Side-chain changes in a nanobody directed at a DUF2625 domain-containing protein

The chosen site on this DUF2625 domain-containing protein from Enterobacterales posed a problem of mixed chemistry. Nonpolar strand residues lay alongside helices and loops bearing polar and charged groups, so a binder had to cover hydrophobic surface without stranding those groups away from water. Every structure and binding outcome described here was predicted by computation, not measured.

Target sequence: MREMNQLVNTEDSAWPIIQNWLKDATNHTELLPVNKDLAETALYQLQVTTKSPMGALVYGSGGLLIDNGWLRIAGSGHPRLPRDPVSWTQRPEFAGVRALPIADDVAGGIFALNGGDLGEDTGCVG

Starting nanobody sequence: QVQLQESGGGLVQPGGSLRLSCIASGRTSLIFSIGWFRQVPGKERTFVSGILQINGATYYVNSVKGRFTISRDRAKNTVYLQMNSLKPEDTAVYYCAALLLLEDGYYWGQGTQVTVSS

The two are predicted to dock like this:
Amino acid sequence: MREMNQLVNTEDSAWPIIQNWLKDATNHTELLPVNKDLAETALYQLQVTTKSPMGALVYGSGGLLIDNGWLRIAGSGHPRLPRDPVSWTQRPEFAGVRALPIADDVAGGIFALNGGDLGEDTGCVG
Amino acid sequence: QVQLQESGGGLVQPGGSLRLSCIASGRTSLIFSIGWFRQVPGKERTFVSGILQINGATYYVNSVKGRFTISRDRAKNTVYLQMNSLKPEDTAVYYCAALLLLEDGYYWGQGTQVTVSS
């Protein structure tokens, strides 16, 4: 398990990249406010750096709402989206399945990475 | 590991059009976004347009909105940039770039030259 100072990188973070895309987006997007304690917990459990898009979203936001909330990408958690990828994968519907849920839509679709897509060094994620 | 192969660059007159292609191979299911950057000699690469793989949402820098259209063919793992109404300031090397969801940094293609001149 990497410590937080190995996961957080302010100089090469993907966060500014994500923010620039949202600023230039042709569709409605909304970043949910981050709670610092939730962000630290979620990033530590996820074990990716903030140089990655998922790490930056989890550490920098409570989630990302796309198309007025039609598509919802997990962050570290917020009352309007009370989940992060790690706690989400621990729910009963993922019991016995090695998957990392990252988003859902209002039609009930869940977008997830399966065990084969998680790579060789991601065993602590799933 | 993701590999990107661009094509479609060339020389065009102002007002002309070009279509760039980027074929992705390898672990393409891990791609968060794929898109285009451009670079003028002596300057940093700058974002042009991107497409989010989860839902196909598109993003454009203001200077190309209405002129450039990004699209994808999921069956061929290919992303296209249709560039219309080209201007001399669009002259650059265009790079396809992929940002993988759980990994640091971009994967880059080799670049393709676009030159817009009279």
């Amino acid at each position: 398990m990497r410590e937080m100072n190995q996961l957080v990188n302010t100089e090469d973070s993907a966060w500014p990249i994500i923010q620039n895309w949202l600023k230039d987006a042709t569709n409605h997007t909304e970043l949910l406010p981050v709670n610092k304690d939730l962000a630290e917990t979620a990033l530590y459990q996820l074990q990716v750096t903030t140089k990655s898009p998922m790490g930056a979203l989890v550490y920098g936001s409570g989630g990302l709402l796309i198309d007025n909330g039609w598509l919802r990408i997990a962050g570290s958690g917020h009352p309007r989206l009370p989940r992060d990828p790690v706690s989400w994968t621990q729910r009963p519907e993922f019991a016995g399945v090695r998957a990392l849920p990252i988003a859902d839509d209002v039609a009930g679709g869940i977008f997830a990475l399966n065990g084969g897509d998680l790579g060789e060094d991601t065993g602590c994620v799933g | 590991q993701v590999q990107l192969q661009e094509s479609g660059g060339g020389l065009v007159q102002p007002g002309g059009s070009l279509r760039l292609s980027c074929i992705a191979s390898g672990r393409t299911s891990l791609i968060f976004s794929i898109g285009w950057f451009r670079q003028v000699p002596g300057k940093e690469r700058t974002f042009v347009s991107g497409i989010l793989q989860i839902n196909g949402a598109t993003y454009y820098v203001n200077s190309v909105k209405g002129r450039f259209t990004i699209s994808r063919d999921r069956a061929k793992n290919t992303v296209y940039l249709q560039m219309n109404s080209l201007k001399p300031e669009d002259t650059a090397v265009y790079y396809c770039a992929a940002l993988l969801l759980l990994e640091d940094g971009y994967y880059w293609g080799q670049g393709t030259q676009v030159t817009v001149s009279s």

Residues were numbered sequentially along each chain, without an antibody numbering scheme. All changes were to the binder, and each candidate was built from and compared with the best design so far, the incumbent.

1. Under I54L and L102Y, interaction with the target was predicted to be disfavoured. Binder Ile54 in CDR2 had rested against target Leu71 and Phe111, and Leu102 in CDR3 against target Met54 and Leu113. The candidate could not be placed reliably. A bulky, hydroxyl-bearing tyrosine may have suited its nonpolar site poorly, but the changes were not separated.

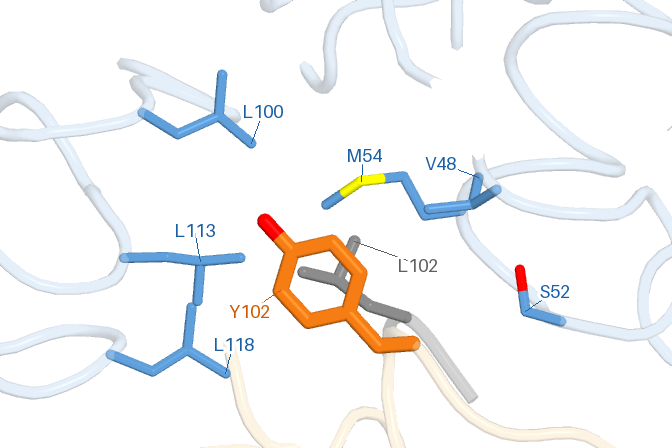
L102Y near target Val48, Met54 and Leu113, with the old side chain gray, the new one orange and target residues blue. Throughout, dashed lines are the polar contacts of just the one model drawn; the text follows the consensus of the predictions, so the two can differ.

2. In the R27T, L30S variant, the modelled interaction was strengthened. Both changes lay in CDR1. Thr27 lost the arginine's marginal contact with target Gly116, and Ser30 only grazed target Leu113, whereas leucine had lain against Leu113 and Asp117. These losses did not explain the gain. The candidate became the incumbent.

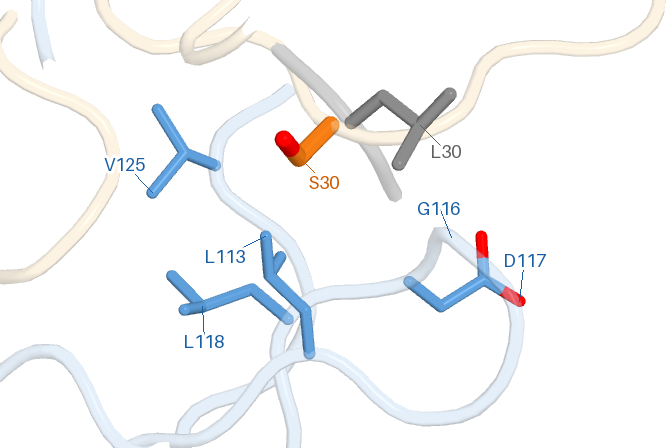
L30S near target Leu113, Gly116 and Asp117.

3. Relative to the incumbent, T27R and I54L seemed to leave predicted complex formation about the same. Arg27 brushed target Asn114, while Leu54 kept target Leu71 and Phe111 and also reached Ile73. Elsewhere, binder Tyr59 lost target Ala25, and binder Tyr106 lost target Ile17. Leucine thus appeared acceptable at position 54, making L102Y the likelier liability in candidate 1. The incumbent was retained.

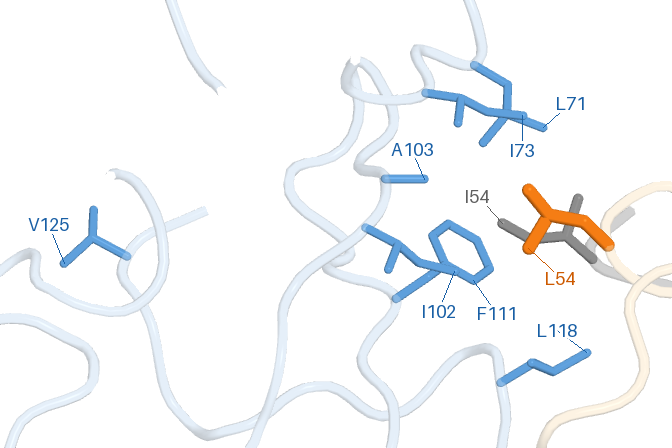
I54L near target Leu71, Ile73 and Phe111.

4. Following T28G, Q53L, A57L and E103L, the complex showed greatly impaired predicted binding, and its arrangement became uncertain. Binder Thr28 had made no lasting contact. Gln53 had only skimmed target Val125 and Gly126, Ala57 target Asn27, and Glu103 target Lys51 to Pro53. Such faint contacts did not account for the decline, although leucines may have been ill-suited to these peripheral positions.

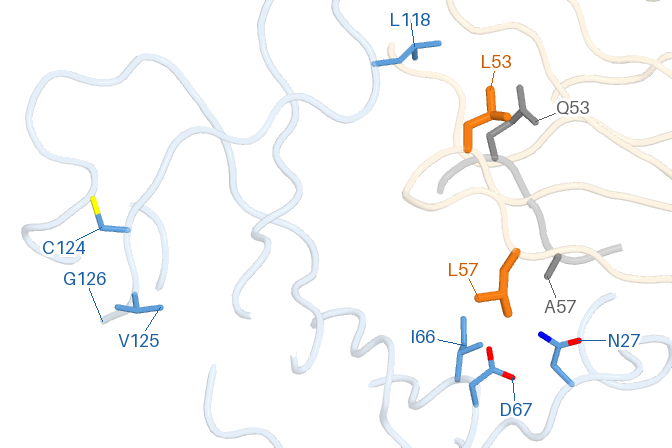
A57L and Q53L near target Asn27, Val125 and Gly126.

5. Benchmarked against the incumbent, the S29E, A57S variant ranked about equally for predicted binding. Glu29 grazed target Leu113, and the Ser57 hydroxyl formed a hydrogen bond with target Asn27. That bond brought no evident net benefit, perhaps because it merely replaced bonds to water. Neither change was kept.

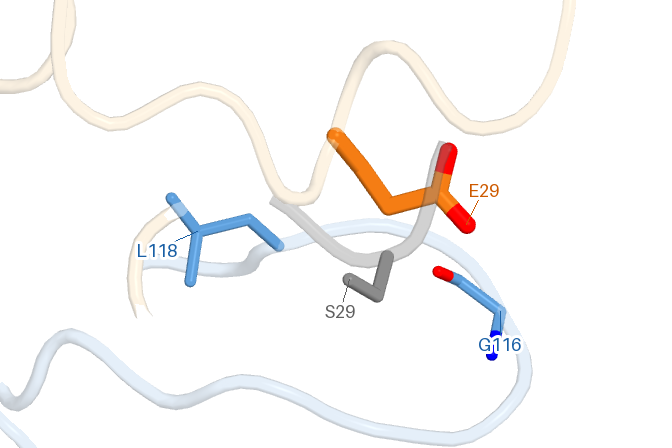
S29E near target Gly116 and Leu118, with the old binder laid onto the new pose.

6. Under G50F, N55L, L102N and Y106V, the computed interaction was strongly disfavoured, with no dependable binding geometry. Binder Gly50 and Asn55 had made only glancing contacts, but Leu102 had nestled against target Val48, Met54 and Leu113, and Tyr106 against target Ile17. A polar amide at 102 or a ring crowded in at 50 could each have been costly.

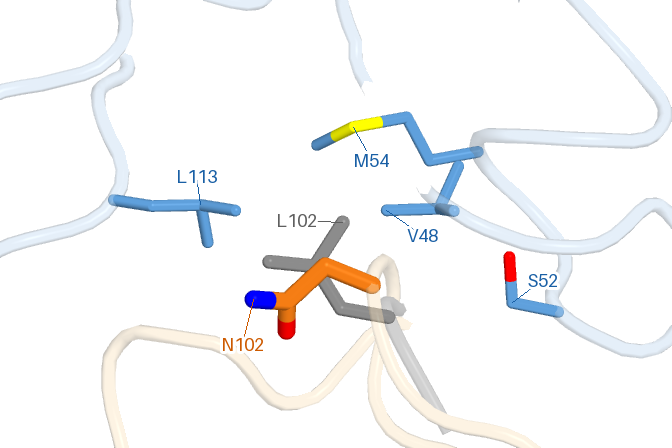
L102N near target Val48, Met54 and Leu113.

7. In the S30T, I31L, I51P, L52I variant, the predicted interaction was severely weakened and the binder's position unresolved. The original residues had only brushed the target: Ser30 at Leu113, Ile31 at Val125, Ile51 at Trp21, and Leu52 at Trp21 and Ile66. Proline, lacking a backbone NH, may have disturbed the strand leading into CDR2.

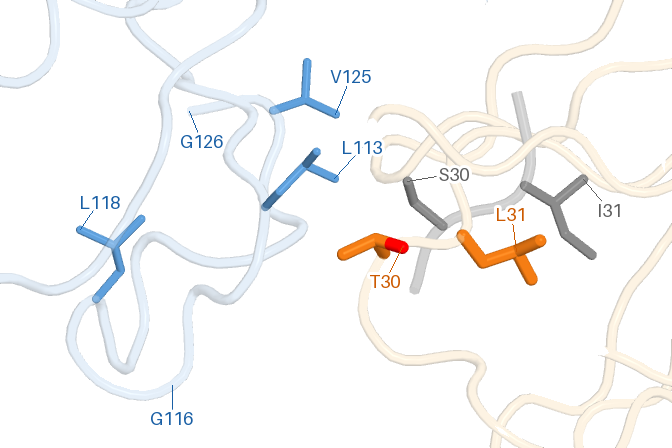
S30T and I31L near target Leu113 and Val125.

8. Relative to the incumbent, S29Y, G50L and D104L seemed to strongly disfavour complex formation in the model, which found no reliable placement. Binder Asp104 had hydrogen-bonded to target Thr49 and lain against Lys51, a polar setting in which leucine could accept no side-chain hydrogen bond. Enlarging binder Gly50 beside target Trp21, or the previously unengaged Ser29, may also have contributed.

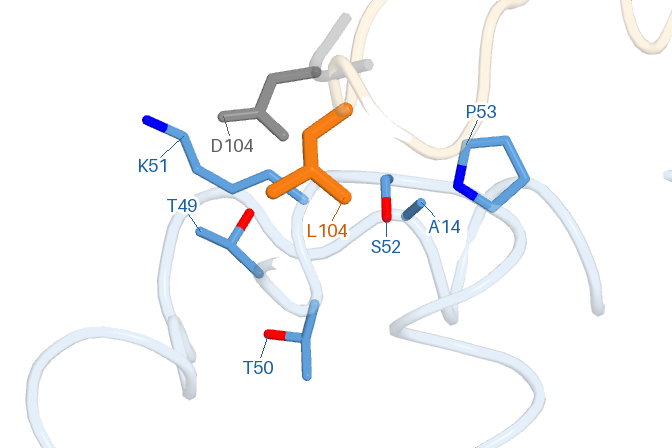
D104L near target Thr49 and Lys51, with the variant laid onto the earlier design's pose.

9. Following F32L and S33D, the complex showed much poorer predicted binding and no well-defined structure. In CDR1, Phe32 had covered target Pro53, and Ser33 had adjoined target Trp21. Losing an aromatic face against proline and placing a charge beside the indole were both plausible causes.

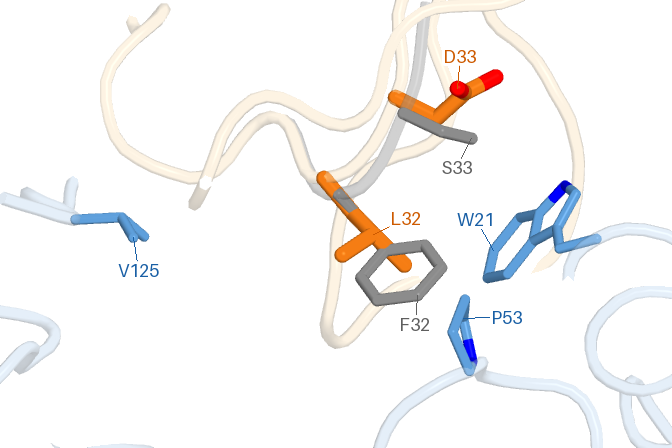
F32L and S33D near target Trp21 and Pro53.

10. Benchmarked against the incumbent, the F32L, S33P, L102F variant ranked far lower for predicted binding, again without a trustworthy placement. The recurrence of F32L cast suspicion on it, but proline could have distorted CDR1, and phenylalanine may have fitted target Val48, Met54 and Leu113 less well than leucine did.

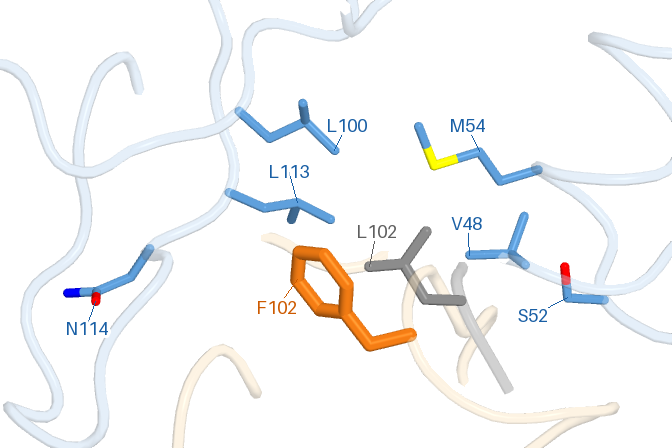
L102F near target Val48, Met54 and Leu113.

11. Under A57P, L101W and Y106A, the predicted interaction was strongly favoured. Trp101 in CDR3 preserved the leucine's backbone hydrogen bond to target Met54 and its contacts with Met54, Ile102 and Leu113, while extending to Ile73. Pro57 settled against target Asn27, and Ala106 gave up target Ile17. The indole probably filled the nonpolar site more fully, although no change was isolated. All three passed into the new incumbent.

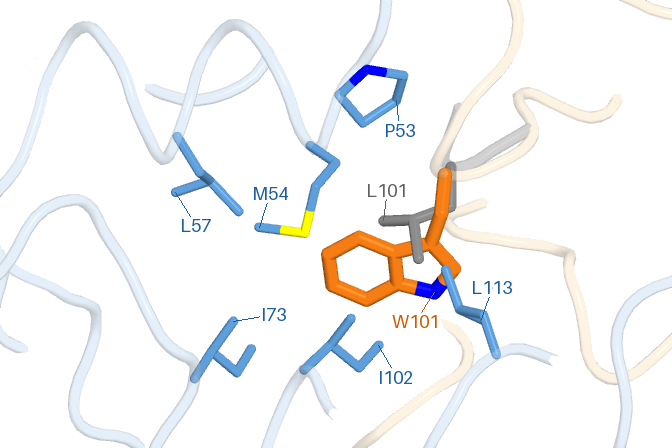
L101W near target Met54, Ile73, Ile102 and Leu113.

12. In the F32Y, S33R, N55D, Y59W variant, the modelled interaction was greatly weakened, and no convincing complex emerged. Binder Phe32 had contacted target Ile18 and Pro53, Ser33 target Trp21, Asn55 target Leu71, and Tyr59 target Trp21 and Asp24. Charges beside nonpolar residues, or added bulk around Trp21, may have been responsible.

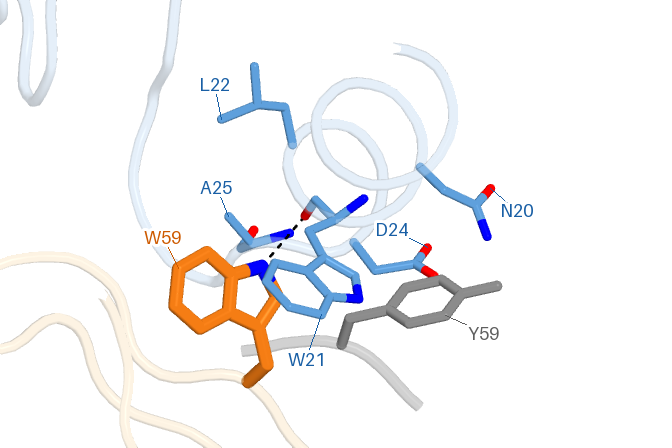
Y59W near target Asn20, Trp21 and Asp24.

13. Relative to the incumbent, T27R, S30L, P57A and W101L were predicted to disfavour complex formation strongly. Leu101 kept the backbone bond to target Met54 but fell short of Ile73, and Ala57 lost target Asn27. Leu30 met target Leu118 and Arg27 grazed target Asp117, evidently without compensating. Only Y106A now differed from the start, suggesting that it alone had not produced the gain in candidate 11.

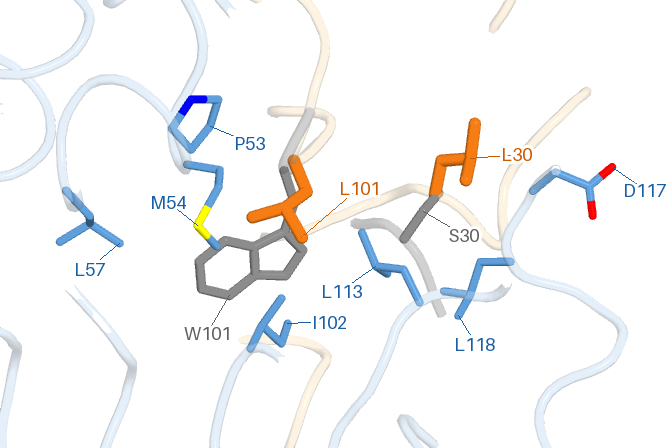
W101L and S30L near target Met54, Ile102, Leu113 and Leu118.

14. Following T27R, I54L, Y59R and E103D, the complex showed improved predicted binding. Arg59 in CDR2 lay along target Asn20, Trp21 and Asp24 and formed a salt bridge with Asp24. Leu54 again reached target Ile73, while Arg27 and Asp103 remained marginal. Target Trp21 gained binder Phe32 but lost binder Ser33 and Phe47. Because T27R with I54L had been neutral in an earlier background, the salt bridge was a plausible, unproven source of the gain. The candidate became the incumbent.

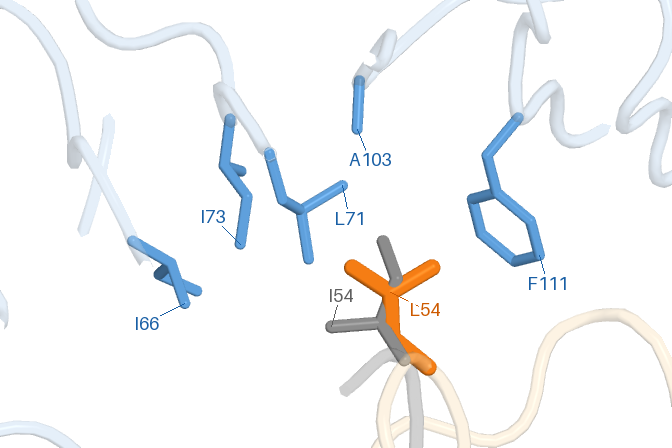
I54L near target Leu71, Ile73 and Phe111.

15. Benchmarked against the incumbent, the L52F, L54T, N55D, P57Y variant ranked far lower for predicted binding. Thr54 left target Leu71, Ile73 and Phe111 for Trp21, and Asp55 left Leu71 to hydrogen-bond with Trp21. Phe52 added target Ile17, and Tyr57 bonded to the backbone of target Asp24, but binder Arg59 no longer nestled against Trp21 and Asp24. The new contacts apparently could not offset withdrawal from the hydrophobic strands.

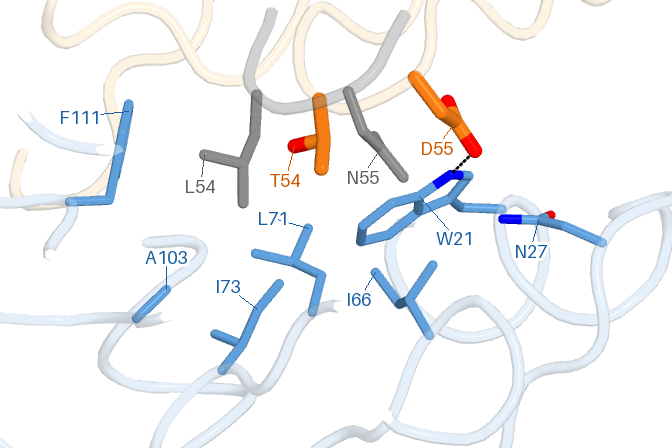
L54T and N55D near target Trp21, Leu71, Ile73 and Phe111.

Candidate 14 was the best overall, with a confidently modelled interface and far better predicted binding than the start. It carried L30S, I54L, A57P, Y59R, L101W, E103D and Y106A, position 27 having returned to arginine.

Final sequence: QVQLQESGGGLVQPGGSLRLSCIASGRTSSIFSIGWFRQVPGKERTFVSGILQLNGPTRYVNSVKGRFTISRDRAKNTVYLQMNSLKPEDTAVYYCAALLWLDDGAYWGQGTQVTVSS

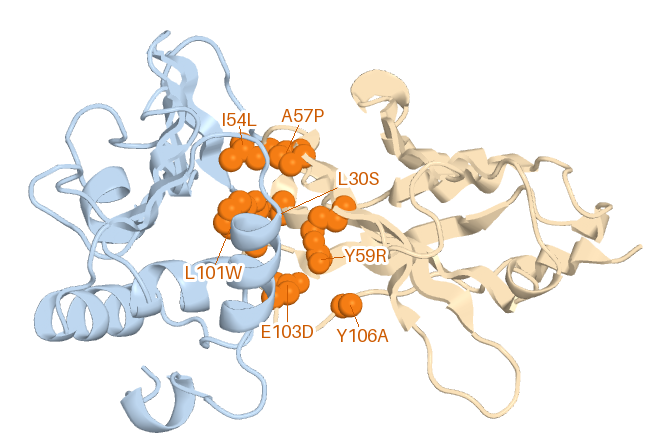
The final complex, with the target pale blue, the binder pale orange and side chains differing from the start as orange spheres.

The predictions favoured a hydrophobic core with matched polar groups around it. In CDR3, this meant a large aromatic at 101, spanning target Pro53, Met54, Ile73, Ile102 and Leu113 while bonded to the Met54 backbone, and leucine at 102 against target Val48, Met54, Leu100 and Leu113. Leucine or isoleucine at binder 54 covered target Leu71 and Phe111, and binder Phe32 met target Trp21 and Pro53. Binder Arg59 paired with target Asp24, and binder Asp104 with target Thr49 and Lys51.

The predictions argued against enlarging binder Gly50, replacing Phe32, Ser33, Leu102 or Asp104, and putting threonine at 54 or aspartate at 55. Each of these appeared only alongside other changes, so the individual cautions remained inferences.